Scientist: Which surface of the putative metal-dependent hydrolase BPUM_0784 does this 64-residue minibinder cover?

Target: MTSLQYPIGLYGPVENKTKEQLEAWIDQLAEIPQQYEAVTNQLTDAQLDTPYRTGGWTVRQLIHHVADSHLNAYLRFKLALTEETPHIRPYDQAGFAELPDSKAPISLSLPFISSLHRRWVTLLRGMTAEDFTASYYHPADQQTVSLYDATGMYVWHSTHHLAHITELIKRNQWN

Starting binder: MLTAESMRSRYARLMENGASDDEVMWFFFRVRQYIQKNKGEDSEELLRVLRELQQEFEEAGRAQ

Folding the sequences together gives this model.
Amino acid sequence: MTSLQYPIGLYGPVENKTKEQLEAWIDQLAEIPQQYEAVTNQLTDAQLDTPYRTGGWTVRQLIHHVADSHLNAYLRFKLALTEETPHIRPYDQAGFAELPDSKAPISLSLPFISSLHRRWVTLLRGMTAEDFTASYYHPADQQTVSLYDATGMYVWHSTHHLAHITELIKRNQWN
Amino acid sequence: MLTAESMRSRYARLMENGASDDEVMWFFFRVRQYIQKNKGEDSEELLRVLRELQQEFEEAGRAQ
Repeated sequence: MTSLQYPIGLYGPVENKTKEQLEAWIDQLAEIPQQYEAVTNQLTDAQLDTPYRTGGWTVRQLIHHVADSHLNAYLRFKLALTEETPHIRPYDQAGFAELPDSKAPISLSLPFISSLHRRWVTLLRGMTAEDFTASYYHPADQQTVSLYDATGMYVWHSTHHLAHITELIKRNQWN
Repeated sequence: MLTAESMRSRYARLMENGASDDEVMWFFFRVRQYIQKNKGEDSEELLRVLRELQQEFEEAGRAQ
């Protein structure tokens, strides 16, 4: 059962870790930025400032959140590749969403997401199978996360927030 | 140690602090992992409370 909060369901790691799955995820991450551009490029400011649910972020906040989240993720990948299971720093997602740059035009973050994903995908495509077994520790979640699982997690995260936007557009018949 | 009461308390604090949907999802994920790793007589109760909190959260998002 899907919900307004989780329109594609909850995240769950895969048990059967294959190279084919990993390659598919990397290709999806490469395409994510243009999918965000396509769904948002015709939205008005009023539409961008509409929450995707009661108590949720506006589409505008959501776009800037994706930028913040994926910047952090990219750095965590590099930390995991250069240190032994580093403890990453959690951040206050709700607090970040209230900062002045989260109120900016989405044109501030969309090209940033595009450049970030291009660089991130370049890193991912150069990694060996062993590199994907590297991990980081998320103290707020009390969880060790492999880079294999993190790759799938950020494909889910990208698709999850895209669905918040597309389902909002659909519910309001803005197309 | 995870208990039904600590689950409810932690969830209440997430709601009080205005946690994002992503942050709430990670709480649910962590609880499920704990239950899987600590299978025992308590597991059915903890899963029931988890489902209850998930349903409560979904309904809160639909409130006008």

Colleague: Its second helix lies across the target's N-terminal loop, around Tyr6 and Tyr11, and the helix bearing Met153 and Trp156. One end meets target His65, His157, His160 and His161. The structures and effects I describe are all computed, with no experiment to confirm them. Each design is compared with the template, the best so far.

Scientist: The first design is M25A/G61I. Binder Met25 rests on target Tyr6, Tyr11 and Trp156, while Gly61 hardly reaches the target. What happens?

Colleague: It is predicted to bind more tightly and becomes the template. Ala25 keeps target Tyr6 and Trp156, and Ile61 packs against Gln5 and Arg53. Isoleucine adds surface and suits a helix better than glycine, though either change could be responsible.

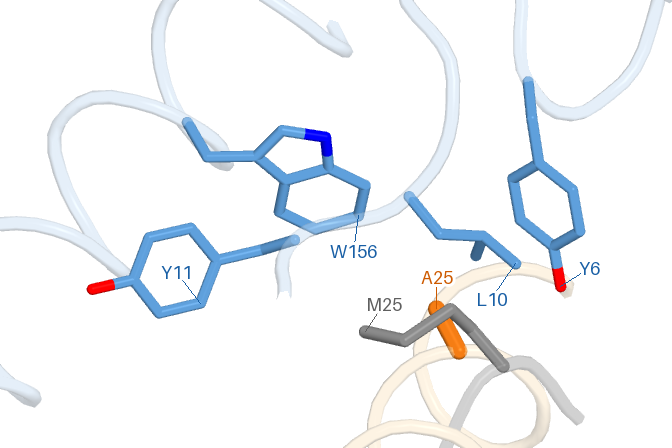
M25A near target Tyr6, Leu10, Tyr11 and Trp156, with the old side chain gray, the new one orange and target residues blue. These views use one predicted model apiece and draw its polar contacts as dashes; some don't hold up in repeat predictions, and the text doesn't count them.

Scientist: What about A25L/R62K? Binder Ala25 touches target Tyr6 and Trp156, and Arg62 has no stable partner.

Colleague: Expect a much weaker binder. Leu25 trades target Tyr6 for His160, Lys62 only grazes the target, and binder Asp21 loses its backbone hydrogen bond to Tyr6. Leucine may shift the helix in this setting.

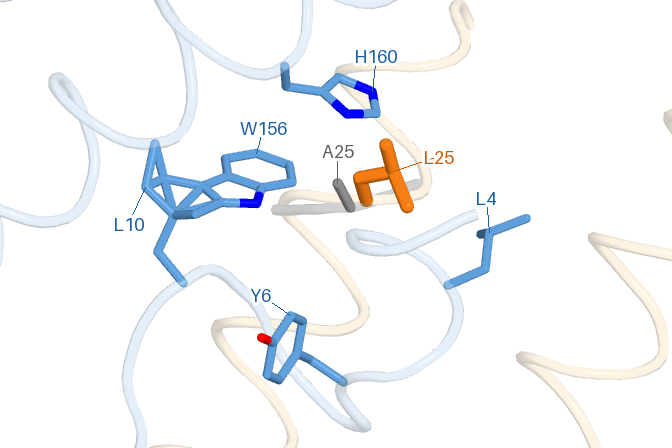
A25L with target Leu4, Tyr6, Leu10, Trp156 and His160.

Scientist: In K37N/A60I, binder Lys37 starts out hydrogen-bonded to target Thr144, and Ala60 has no lasting contact.

Colleague: The calculation strongly disfavors it. Neither new residue finds a steady partner, and binder Arg30 loses its hydrogen bond to target His138. Uncompensated polar losses may contribute.

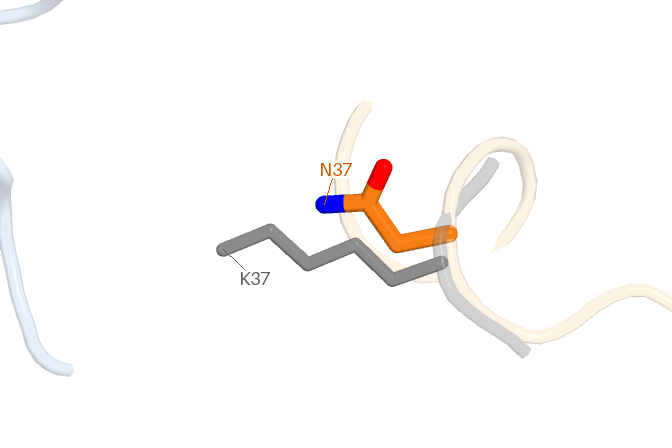
K37N, with the old binder laid onto the new pose and no target residue close enough to draw.

Scientist: And M15I/K37N? That again replaces the lysine bonded to target Thr144, along with binder Met15, which has no steady contact.

Colleague: This pair is expected to hurt. Ile15 stays off the interface, and Asn37 merely brushes target Lys17 and Asp149, perhaps too loosely to replace the Thr144 bonds.

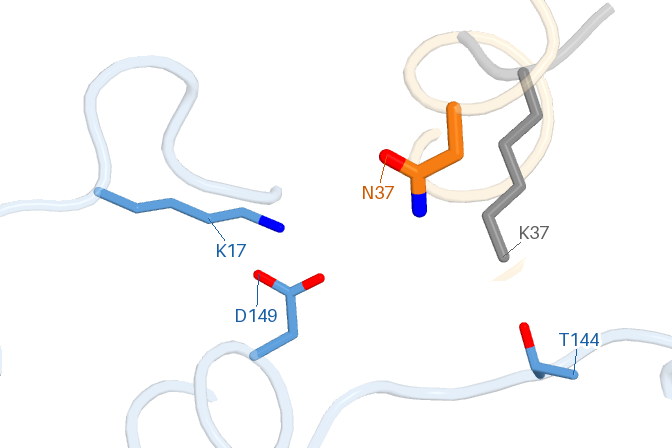
K37N with target Lys17, Thr144 and Asp149.

Scientist: Next is D21Q/Q36H. Binder Asp21 touches target Gln5 and Tyr6, hydrogen-bonds to Tyr52 and forms a salt bridge with Arg53. Gln36 lies on target Pro13.

Colleague: It is predicted to bind far more weakly, with no reliable placement on the target. Glutamine lacks the charge to pair with Arg53, a plausible cause, although His36 may share the blame.

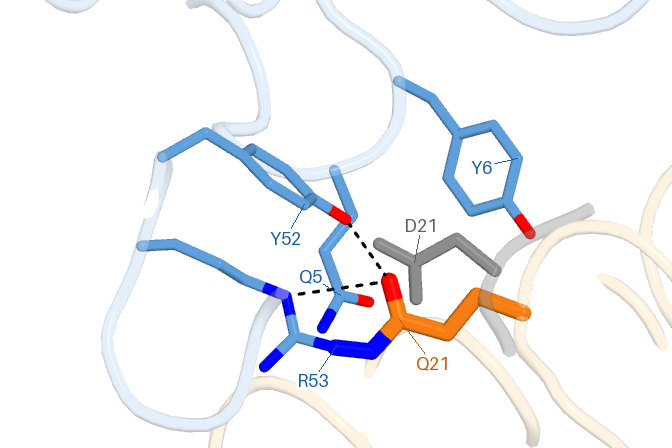
D21Q with target Gln5, Tyr6, Tyr52 and Arg53.

Scientist: How about F29A/K37N? Binder Phe29 covers target Tyr11, Gly12, Pro13 and Met153, and Lys37 still bonds to Thr144.

Colleague: The calculation favors it, so both changes enter the template. Ala29 touches only target Tyr11, Asn37 now hydrogen-bonds to Lys17 and Asp149, and binder Asp22 gains a bond to Gln93. Removing the ring may let the helix settle where asparagine can reach partners it previously missed.

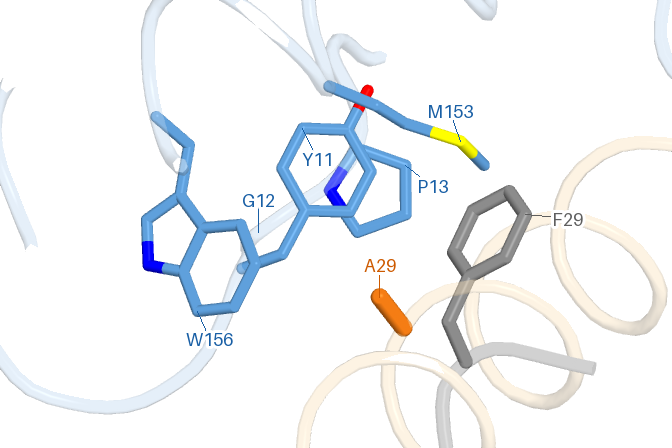
F29A with target Tyr11, Gly12, Pro13, Met153 and Trp156.

Scientist: Then D22H/Q36L. Binder Asp22 hydrogen-bonds to target His65, Gln93, His157 and His161, and Gln36 touches Pro13.

Colleague: That is expected to hurt badly, and no dependable binding arrangement emerges. A bulkier, mostly neutral ring may fit poorly among the target's histidines, but Leu36's part is unresolved.

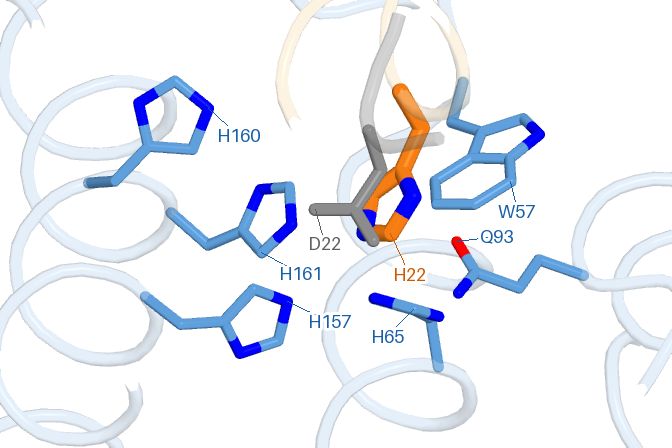
D22H with target Trp57, His65, Gln93, His157, His160 and His161.

Scientist: What does R30K/R32P do? Binder Arg30 bonds to target His138 and pairs with Asp141, close to the like-charged Arg76. Binder Arg32 lies against Pro13.

Colleague: It is expected to be a far weaker binder. Lys30 keeps the salt bridge but loses target His138, and Pro32 still touches Pro13. I suspect the proline, which cannot donate the backbone hydrogen bond a helix needs.

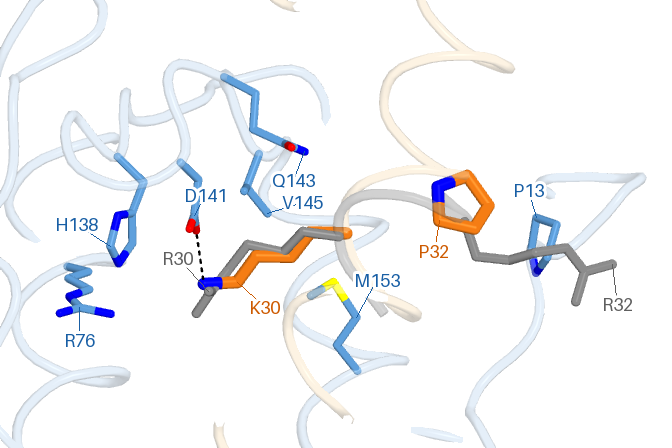
R30K/R32P with target Pro13, Arg76, His138, Asp141, Gln143, Val145 and Met153.

Scientist: And W26A/R32F? Binder Trp26 packs against target Met153, Tyr154 and His157, with Arg32 on Pro13.

Colleague: Predicted binding is much weaker, and the binder's position becomes uncertain. Alanine would leave most of the tryptophan's space empty, though Phe32 could also interfere.

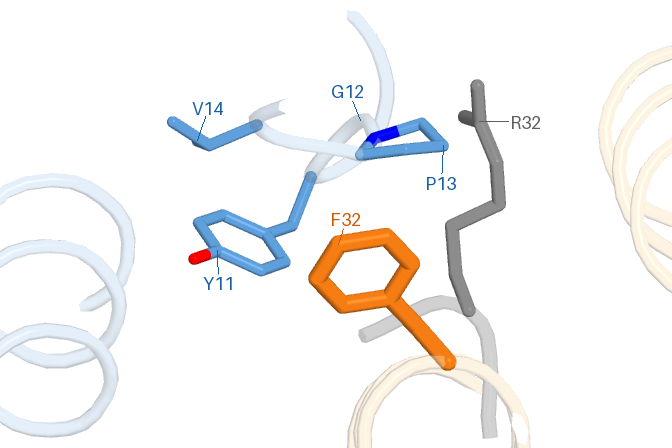
R32F with target Tyr11, Gly12, Pro13 and Val14.

Scientist: Consider E23M/Q36Y. Binder Glu23 touches target Gln93 and bonds to it through the backbone, while Gln36 meets Pro13.

Colleague: The calculation disfavors it. Met23 preserves the hold on target Gln93, and Tyr36 reaches Glu15 as well as Pro13. These contacts don't explain the decline.

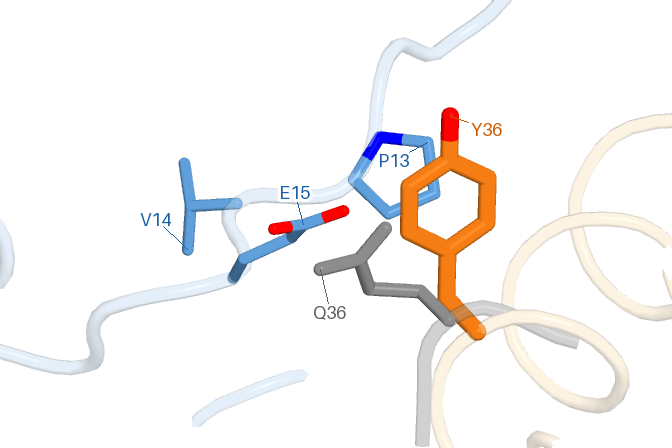
Q36Y with target Pro13, Val14 and Glu15.

Scientist: In R10H/Q33D, binder Arg10 starts with a salt bridge to target Asp141 and a bond to Ala140's backbone. Gln33 bonds to target Tyr11 and touches Pro13, Asp149 and Met153.

Colleague: These changes are expected to hurt a great deal. His10 merely touches target Asp141, while Asp33 loses the Tyr11 bond and sits beside Asp149. A lost charge pair and added repulsion probably combine.

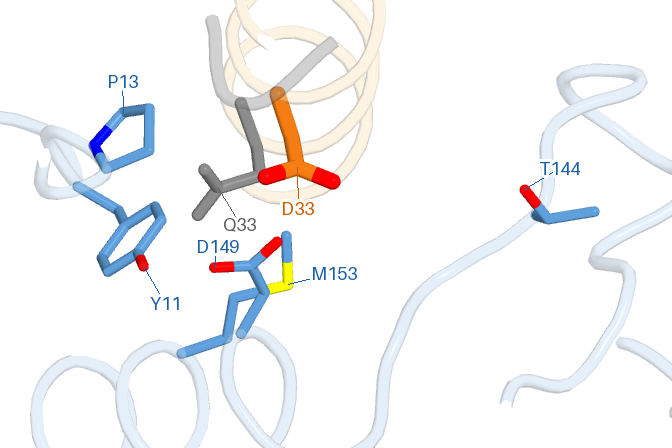
Q33D with target Tyr11, Pro13, Thr144, Asp149 and Met153.

Scientist: Now S6Q/A25L/F27Y/Q36A. Binder Ser6 has no steady partner, Ala25 touches target Tyr6 and Trp156, Phe27 skims Asp141, and Gln36 rests on Pro13.

Colleague: This is expected to be a stronger binder, and all four changes join the template. Gln6 grazes target Gln142, Leu25 holds both Tyr6 and Trp156, Tyr27 packs against Asp141, and Ala36 keeps Pro13. Leucine may fit now because binder position 29, a helical turn away, has shrunk, but no single change can be credited.

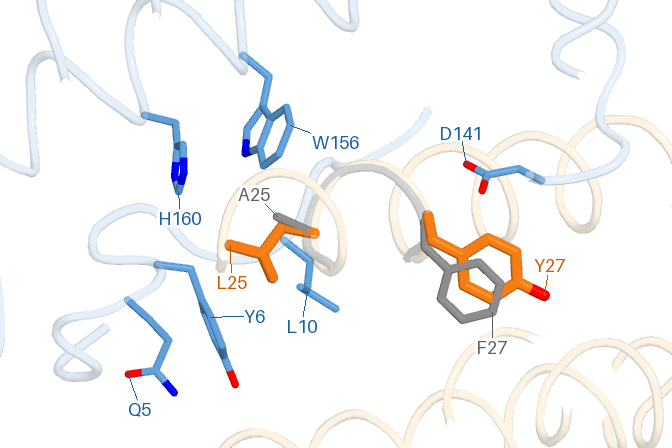
A25L/F27Y with target Gln5, Tyr6, Leu10, Asp141, Trp156 and His160.

Scientist: What of D21Y/E23W/R32P/Y34F? Binder Asp21 bonds to target Tyr52 and Arg53, and Glu23 meets Gln93 near Asp92. Arg32 touches target Leu10, Tyr11 and Pro13, and Tyr34 touches Gln143.

Colleague: It is heavily disfavored by the calculation, with no trustworthy docking position. Removing the salt bridge and placing proline in the helix are both plausible causes, echoing earlier designs.

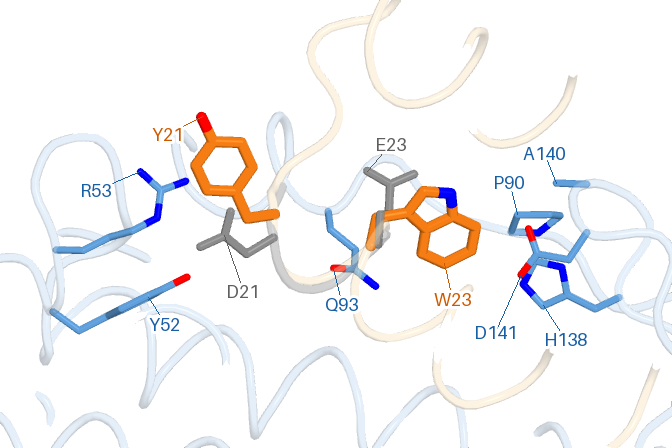
E23W and D21Y, laid onto the earlier design's pose, with target Tyr52, Arg53, Pro90, Gln93, His138, Ala140 and Asp141.

Scientist: And D22S/F28R/Y34T/N37Q? Binder Asp22 sits among the target histidines, Phe28 touches Leu10, Tyr34 touches Gln143, and Asn37 bonds to Lys17 and Asp149.

Colleague: It is predicted to bind much more weakly, again without a convincing placement. Contacts all along the helix are altered together, so the cause is unclear.

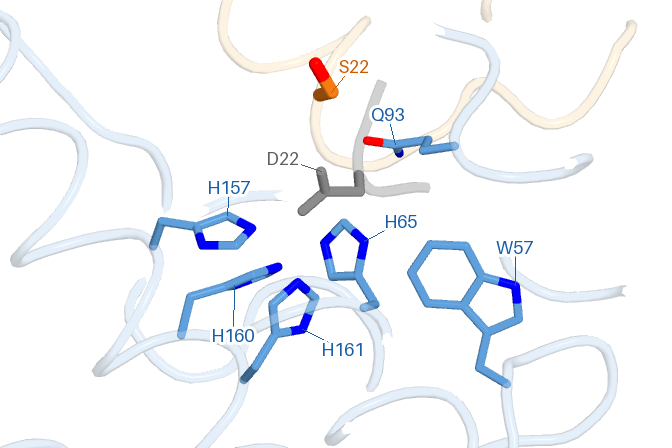
D22S with target Trp57, His65, Gln93, His157, His160 and His161.

Scientist: What about D22S/Q33M? Binder Asp22 bonds to target His65, Gln93, His157 and His161, and Gln33 to Tyr11.

Colleague: Predicted binding is about unchanged, and the template stays. Ser22 keeps the bonds to target His65 and Gln93, while Met33 packs against Val145 and Asp149. A small polar residue seems sufficient at 22, unless methionine offsets a loss. Serine alone therefore probably doesn't explain the previous design.

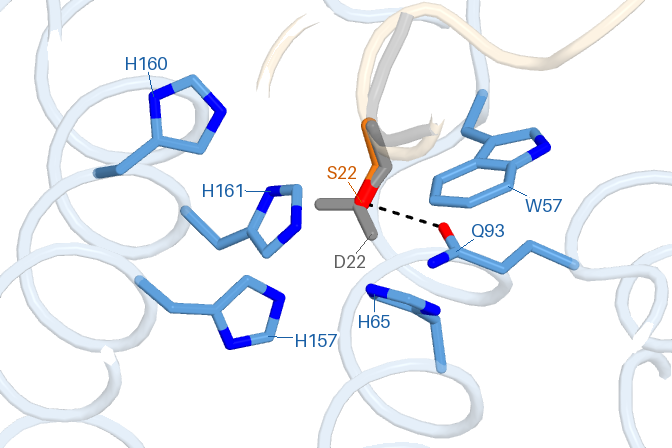
D22S beside target Trp57, His65, Gln93, His157, His160 and His161.

Scientist: Take Q6A/W26M/A29L/I61L. Binder Gln6 grazes target Gln142, Trp26 covers Met153, Tyr154, Trp156 and His157, Ala29 touches Tyr11, and Ile61 meets Gln5 and Arg53.

Colleague: The calculation disfavors it by a wide margin. Ala6 and Leu61 keep similar contacts, but Met26 loses target Met153 and His157. Leu29 reaches target Leu10 and Trp156, while binder Leu25 loses Trp156. Poorer filling at 26 and crowding at 29 are likely contributors.

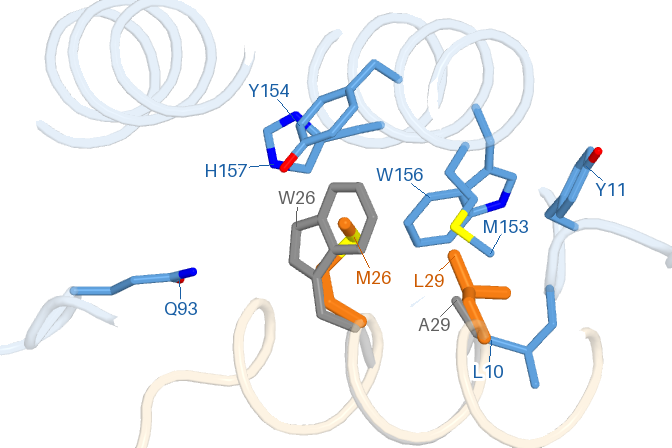
W26M/A29L with target Leu10, Tyr11, Gln93, Met153, Tyr154, Trp156 and His157.

Scientist: How does E23R/R30I fare? Binder Glu23 touches target Gln93 near the acidic Asp92, and Arg30 bonds to His138 and Asp141 near Arg76.

Colleague: It is expected neither to help nor to hurt, so it isn't kept. Arg23 takes over the bonds to target His138 and Asp141, and Ile30 packs against Gln143 and Met153. Apparently either position can supply the arginine.

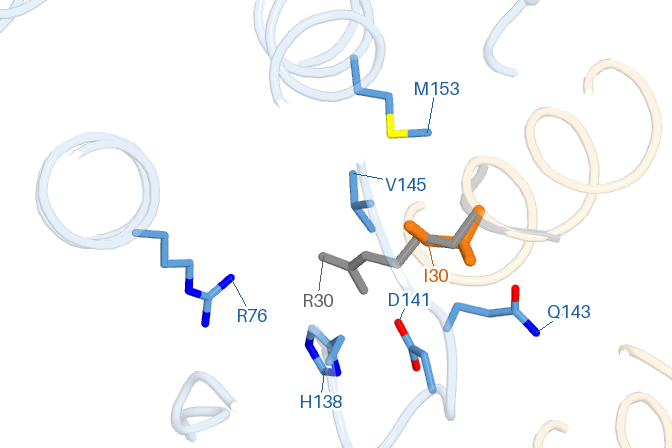
R30I with target Arg76, His138, Asp141, Gln143, Val145 and Met153.

Scientist: Which design is best overall, and what does this target want?

Colleague: The template left by S6Q/A25L/F27Y/Q36A, which also carries F29A, K37N and G61I. It is predicted to bind far more tightly than the starting binder, with a confidently modelled interface.

Final binder: MLTAEQMRSRYARLMENGASDDEVLWYFARVRQYIANNKGEDSEELLRVLRELQQEFEEAIRAQ

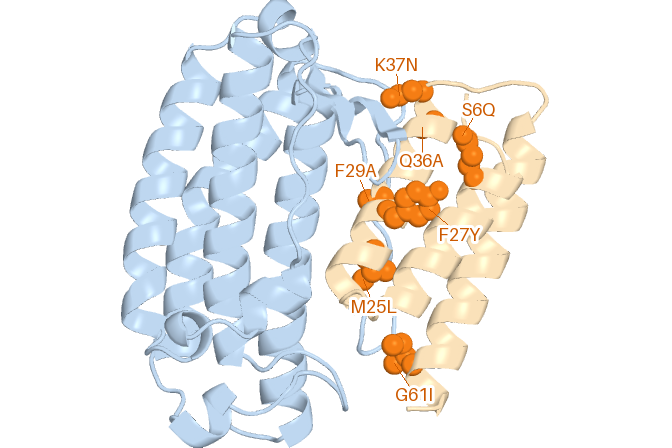
The final complex, with the target pale blue, the binder pale orange and side chains that differ from the start as orange spheres.

Colleague: Because the changes came in groups, each preference is an inference. The predictions favor binder Asp21 against target Arg53, a small polar residue at 22 among the histidines, and arginines facing Asp141 from position 10 and either 30 or 23. They favor Trp26 against target Met153 and Tyr154, Leu25 on Tyr6 and Trp156 when binder position 29 is small, and Ile61 against Gln5 and Arg53. Farther along the second helix, they favor Ala36 on target Pro13 and Asn37 where it can reach Lys17 and Asp149. They disfavor designs that shrink binder Trp26, remove Asp21's charge, put bulk at 22 or 29, place an acid at 33 beside target Asp149, or introduce proline into the binding helix.